The target was the RNA polymerase sigma factor 70 region 4 type 2 domain-containing protein from Mycobacteriaceae.

Target sequence: MTQDEDYEAALRRLPEAHSLAIRLHDAGVAEAVICEYLHIEPESLGTLLDVARRKLDSALHCQRR

Starting minibinder sequence: SLRAELIELLKFLIRLRKASESVSEEDKEEVVQKFEELKEMVEELEPEAEGGSEEARRYVRHLKNLLFVAEQDIDEILNN

All structures and outcomes described here were predicted by computation, and none was verified by measurement.

The first variant made the replacement R3L in the starting design, which served as the initial baseline. This binder was predicted to be a far weaker hit. On binder helix 1, Arg3 had hydrogen-bonded to the backbone of target Ala27 and Gly28, where a helix gives way to a loop. Leucine, whose side chain cannot donate hydrogen bonds, only grazed Ala27. Losing that hold on the backbone probably explained much of the drop, and Arg3 was kept.

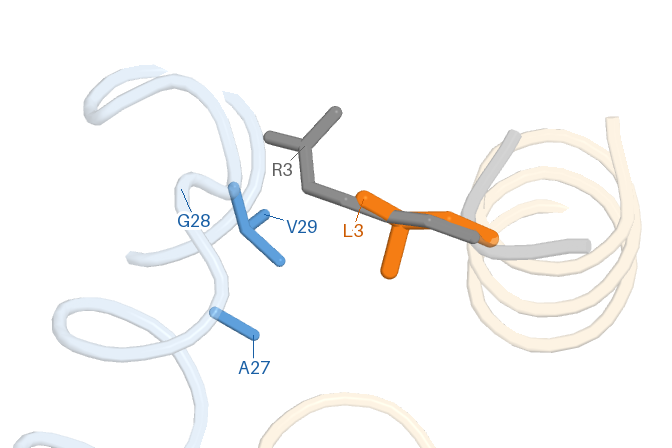
R3L beside target Ala27, Gly28 and Val29, with the old side chain in gray, the new one in orange and target residues in blue. Here and below, any dashes link polar atoms that lie close in one sampled model; some don't hold up in repeat predictions, and the text doesn't count them.

The H62A mutant was expected to bind the target more avidly than the baseline. His62, on binder helix 3, had rested against target Asp26 and Ala27 and hydrogen-bonded to the Asp26 backbone. Alanine retained only the Ala27 contact, while binder Leu10 gained one with target Tyr37. A small side chain may have let the helices settle well enough to outweigh the lost bond. H62A was carried forward.

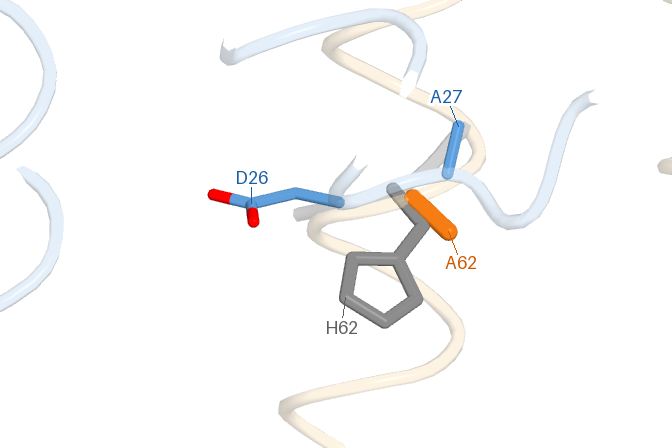
H62A beside target Asp26 and Ala27.

Following R3H/F68E, predicted affinity fell sharply relative to the baseline. Binder His3 bonded to the backbone of target Ala27 but no longer to Gly28. On helix 3, Phe68 had lain against target Leu20 and Arg23, whereas glutamate touched only Arg23. Binder Ile7 also parted from target Val29. Both the weaker hold on the loop and the reduced nonpolar contact could have mattered, and neither replacement was kept.

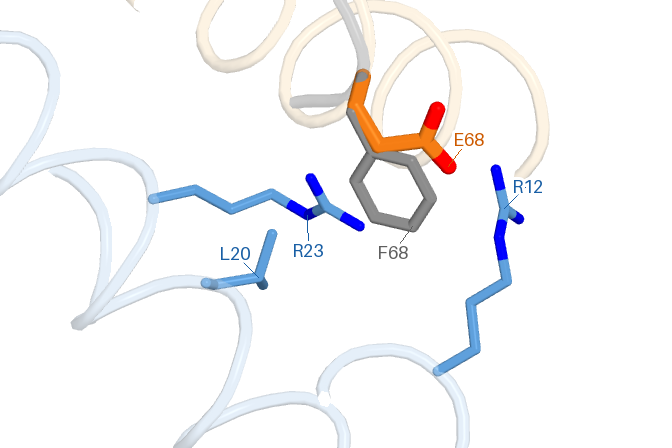
F68E among target Arg12, Leu20 and Arg23.

The binder with R61E was modelled as a much weaker hit than the baseline. Arg61, on helix 3, had formed a salt bridge with target Asp4 and leaned on target Tyr7. Glutamate made no lasting contact, and binder Asn65 lost its hydrogen bond to Tyr7 as well. A negative charge was presumably a poor match for the acidic partner that arginine had engaged, and the baseline stood.

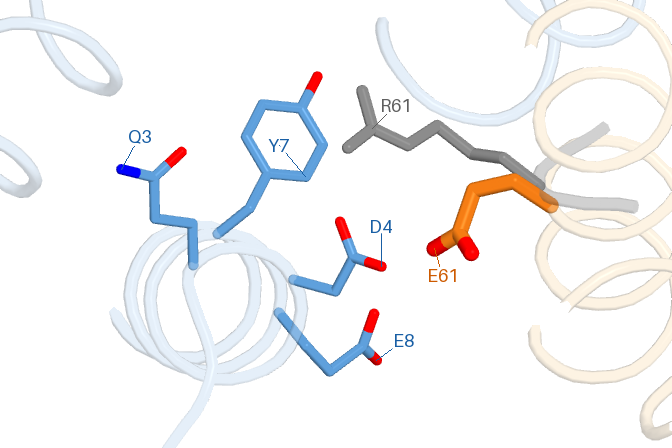
R61E with target Gln3, Asp4, Tyr7 and Glu8.

The I14T/D73G mutant was predicted to bind more avidly than the baseline. Both replacements took bulk away from target Tyr37. On helix 1, Ile14 had touched target Glu36 and Tyr37, and threonine met only Glu36. On helix 3, Asp73 had hydrogen-bonded to Tyr37, which glycine scarcely reached. Tyr37 now bonded to the backbone of binder Val69, and binder Lys11 met target Val33, although binder Lys18 lost its salt bridge to Glu36. The extra room may have let the tyrosine sit closer to helix 3. The two replacements entered the baseline together, their separate contributions unknown.

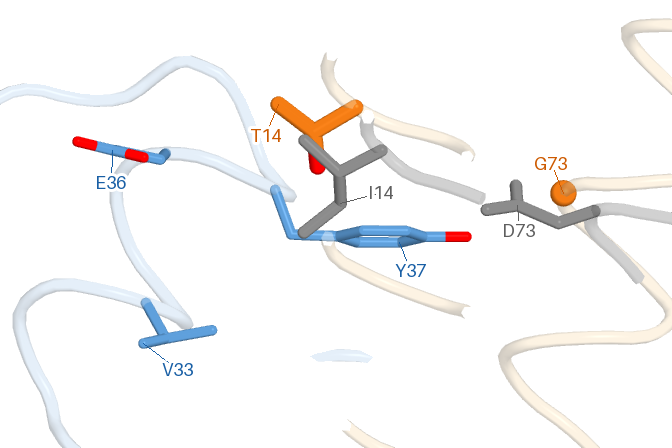
I14T/D73G near target Val33, Glu36 and Tyr37.

Computed affinity decreased after N65Y, with this new baseline as reference. Asn65, on binder helix 3, had hydrogen-bonded to target Tyr7 and Arg23. Tyrosine exchanged those bonds for packing against target Leu11, Arg23 and Asp26, and binder Arg61 lost its hold on Asp4 and Tyr7. The large ring appeared to disrupt a polar network that suited the compact amide, so Asn65 stayed.

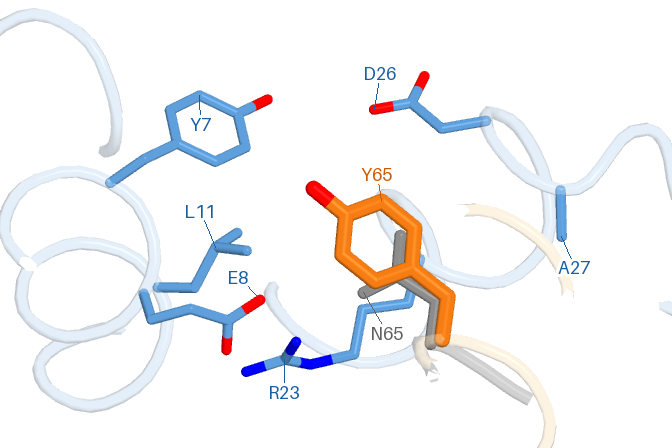
N65Y surrounded by target residues including Tyr7, Leu11, Arg23 and Asp26.

With L10I/F68E, the binder was predicted to be a hit comparable to the baseline. Ile10, on helix 1, touched target Tyr37 as leucine had. Binder Glu68 gave up phenylalanine's contact with target Leu20 and formed a salt bridge with target Arg12, but also lay near the like charge of target Glu8. These gains and costs may have cancelled. The result hinted that R3H had been the more harmful part of R3H/F68E, although the baseline and the accompanying replacement both differed. The pair was not adopted.

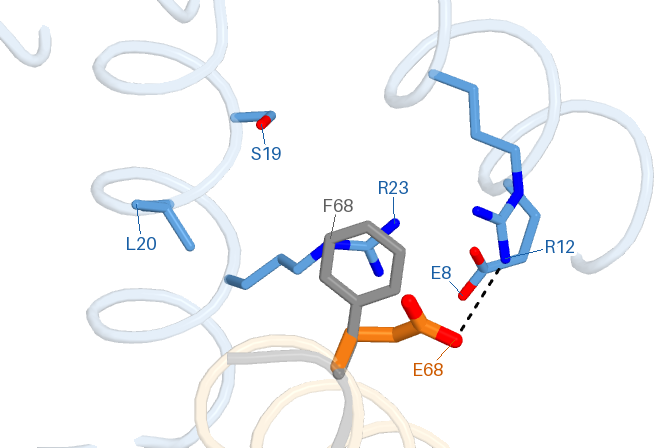
F68E with target Glu8, Arg12, Ser19, Leu20 and Arg23.

The R17V mutant was expected to bind about as well as the baseline. Arg17, on helix 1, had lain against target Tyr37 and hydrogen-bonded to its backbone, while valine had no persistent partner. Binder Lys18 recovered its salt bridge with target Glu36. Either that compensated or the Arg17 contacts were worth little. With no gain, the baseline was unchanged.

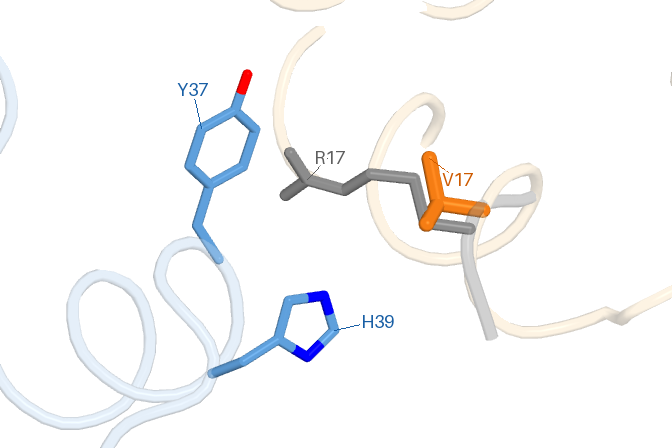
R17V near target Tyr37 and His39.

Predicted affinity stayed near the baseline level following K11W. Lys11, on helix 1, had touched target Val33, and tryptophan covered both Val33 and Glu36. Binder Lys18 gained a salt bridge to Glu36, but binder Thr14 lost contact with that residue, and the binder's Val69 backbone lost its bond to target Tyr37. The larger side chain seemed to redistribute contacts without net benefit, and it was set aside.

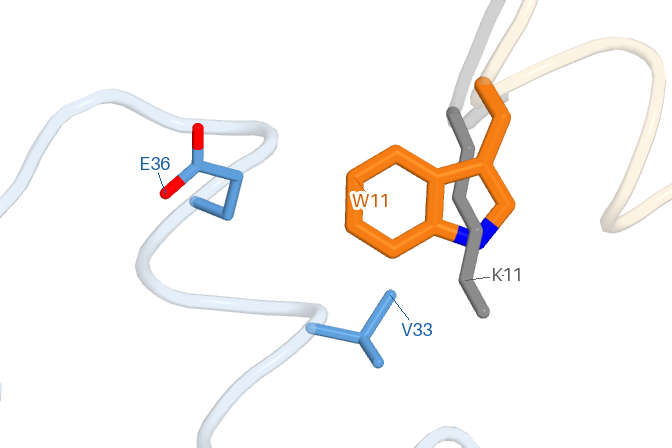
K11W beside target Val33 and Glu36.

The binder carrying G73I was computed to be a far weaker hit than the baseline. Isoleucine packed against target Tyr37, which glycine had only brushed. Elsewhere, however, binder Ile7, Lys11 and Val69 separated from target Val29, Val33 and Leu20, respectively. A bulky, branched side chain here probably wedged the surfaces apart, buying a local contact at the expense of both binding helices. Gly73 remained.

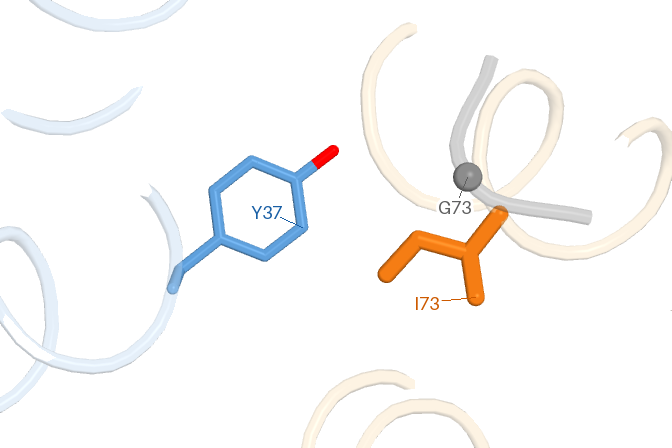
G73I next to target Tyr37.

The I7V/L10F mutant was predicted to bind less avidly than the baseline. On helix 1, the shorter Val7 lost isoleucine's contact with target Val29, while Phe10 reached beyond target Tyr37 to Leu24 and Val33. Binder Lys11 lost Val33, and the bond between the binder's Val69 backbone and Tyr37 disappeared. A gap at position 7, crowding at position 10, or both could have been responsible. Neither replacement was retained.

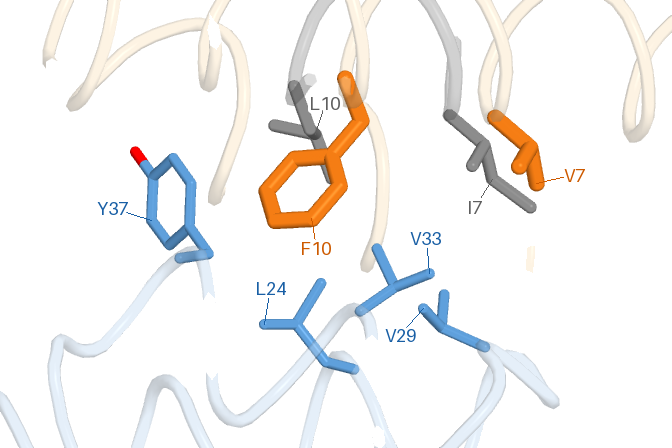
I7V/L10F with target Leu24, Val29, Val33 and Tyr37.

Following L10I/Q72H, modelled affinity increased over the baseline. Gln72, on helix 3, had simply rested against target Glu16. Histidine hydrogen-bonded to target Glu16 and Tyr37 and packed against both, as well as Leu20. The backbone of binder Gly73 also gained a bond to Tyr37, while Ile10 preserved leucine's contact with that ring. An imidazole offers a flat face and two polar nitrogens, a plausible match for this mixed surface. The contacts thus pointed toward His72, but no variant tested it alone. Both replacements joined the baseline.

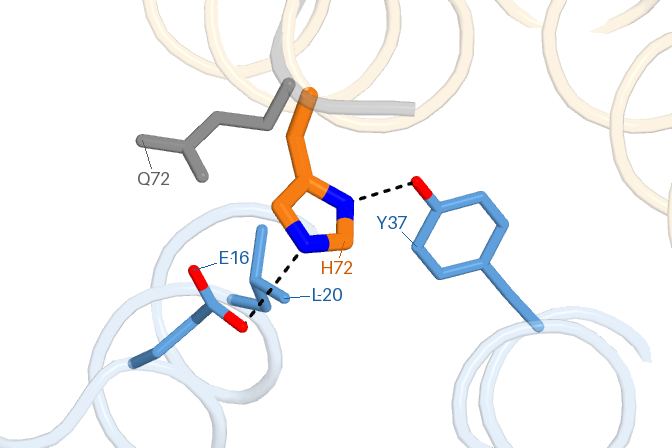
Q72H among target Glu16, Leu20 and Tyr37.

The binder with R17F/R61T was predicted to be a much weaker hit than the updated baseline. Binder Phe17 still touched target Tyr37 but could not bond to its backbone as arginine had. Thr61 lost both the salt bridge to target Asp4 and the contact with target Tyr7, and binder Asn65 again lost its Tyr7 bond. Since R17V had been tolerated and R61E had not, position 61 was the likelier cause, though the pairing left this uncertain. Both arginines stayed.

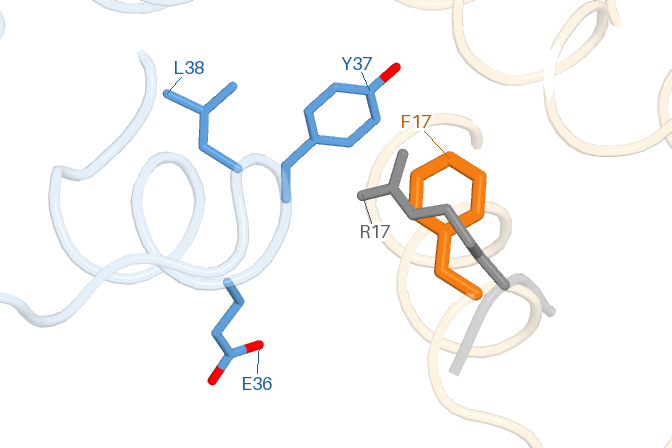
R17F near target Glu36, Tyr37 and Leu38.

The R61Y mutant was expected to bind less avidly than the baseline. Tyrosine preserved arginine's packing against target Tyr7, but the salt bridge to target Asp4 was gone, as was the bond from binder Asn65 to Tyr7. The retained packing may explain why the setback was milder than with R61E. Arginine apparently contributed through both its charge and its long side chain, and it was kept.

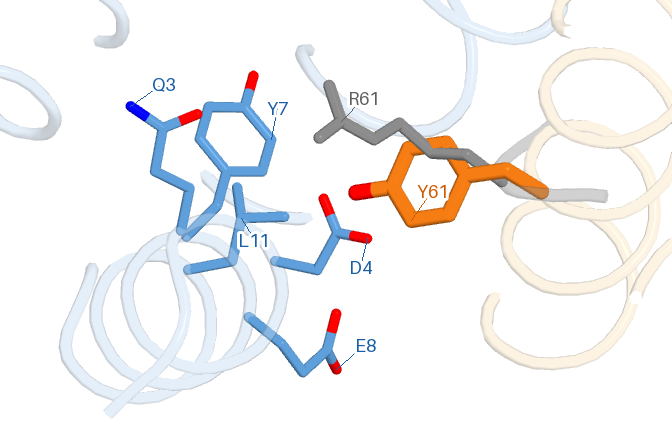
R61Y with target Gln3, Asp4, Tyr7, Glu8 and Leu11.

Against the baseline, computed affinity dropped steeply after N65S/G73M. Binder Ser65 still touched target Arg23 but lacked asparagine's hydrogen bonds to Tyr7 and Arg23. Met73 lay against target Tyr37, which lost its hydrogen bonds to binder His72 and to the binder backbone at positions 69 and 73. The variant thus disturbed two polar networks at once, and it echoed G73I in suggesting that Tyr37 needed room. It was discarded.

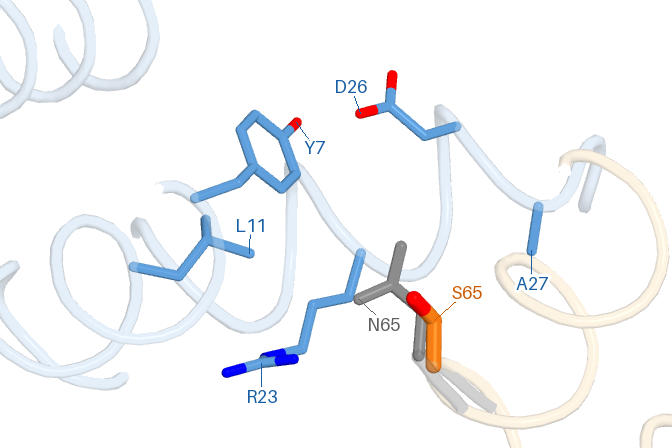
N65S with target Tyr7, Leu11, Arg23, Asp26 and Ala27.

With A62S/N65S, the binder was modelled as a weaker hit than the baseline. Ser62 touched target Ala27 as alanine had. Ser65 again failed to bond to target Tyr7 and Arg23, probably because it was too short, and binder Arg61 slipped away from Tyr7. The smaller decline suggested that G73M had added to the previous variant's loss, although N65S was never tested alone. The baseline held.

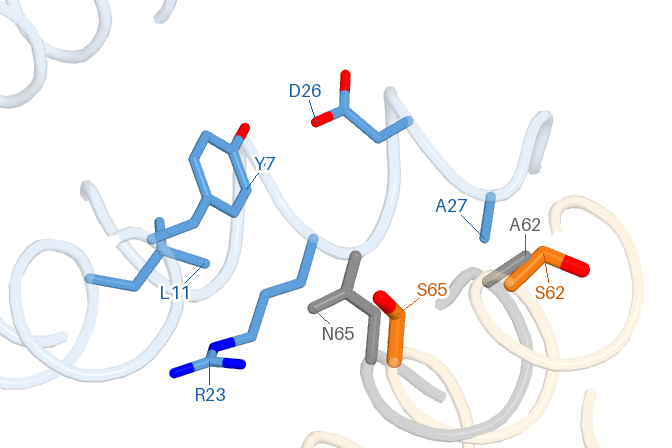
A62S/N65S near target residues including Tyr7, Arg23 and Ala27.

The E50K mutant was predicted to bind much as the baseline did. Position 50 lay on binder helix 2, where neither glutamate nor lysine made a sustained contact with the target. Unlike the charge reversal at position 61, this one had no interface partner to lose, which probably explained the tolerance. It was not carried forward.

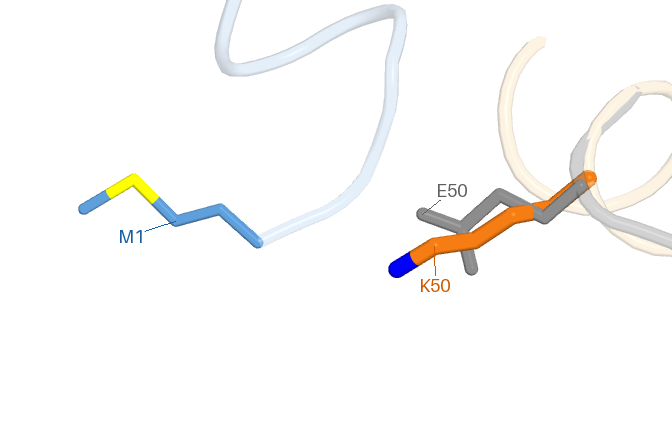
E50K shown with target Met1.

Following K11Y/L66F, predicted affinity fell far below that of the baseline. Binder Tyr11 touched target Val33 as lysine had. On helix 3, Leu66 had rested on target Ala27, and phenylalanine extended to Val29 as well. Binder Ile7 lost Val29, Arg3 lost its bond to the target's Gly28 backbone, and His72 stopped packing against target Tyr37. Because position 11 had tolerated tryptophan, crowding of the target loop by Phe66 was the more plausible, though unproven, explanation. Neither replacement was kept.

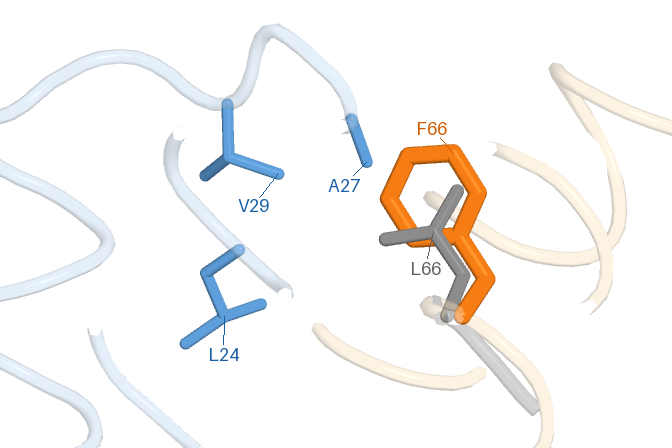
L66F beside target Leu24, Ala27 and Val29.

The best design overall therefore carried L10I/I14T/H62A/Q72H/D73G. It was predicted to bind far better than the starting design, and its interface was modelled with confidence.

Final sequence: SLRAELIELIKFLTRLRKASESVSEEDKEEVVQKFEELKEMVEELEPEAEGGSEEARRYVRALKNLLFVAEHGIDEILNN

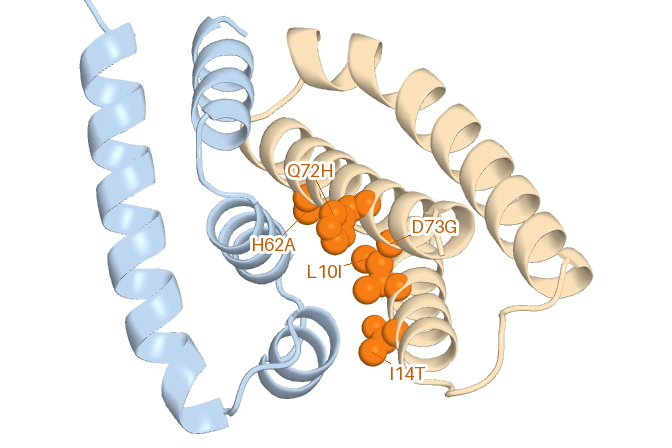
The whole final complex, with the target in pale blue, the binder in pale orange and the side chains that differ from the start as orange spheres.

Taken together, the predictions favored a binder that used helices 1 and 3 to place specific polar groups against this target. They preferred arginine at binder position 3 for the backbone of target Ala27 and Gly28, arginine at 61 for target Asp4 and Tyr7, and asparagine at 65 for target Tyr7 and Arg23. Histidine at 72, introduced alongside Ile10, linked target Glu16 and Tyr37. Among these polar anchors, binder Ile7, Ile10, Leu66 and Val69 supplied medium-sized nonpolar side chains for the surface formed by target Leu20, Leu24, Ala27, Val29 and Tyr37.

The predictions also favored small residues where the proteins came close: alanine at binder position 62, facing target Ala27, and glycine at 73, introduced with Thr14, which appeared to let target Tyr37 reach the binder backbone. Binder positions 11, 17 and 50, and less certainly 68, tolerated the changes that were examined in neutral variants. The things to avoid were removing the arginines at 3 and 61, making residue 65 larger or shorter, and adding bulk at 73 or, more tentatively, aromatic rings at 10 and 66. On this surface, a larger side chain often won a contact of its own while costing its neighbors theirs.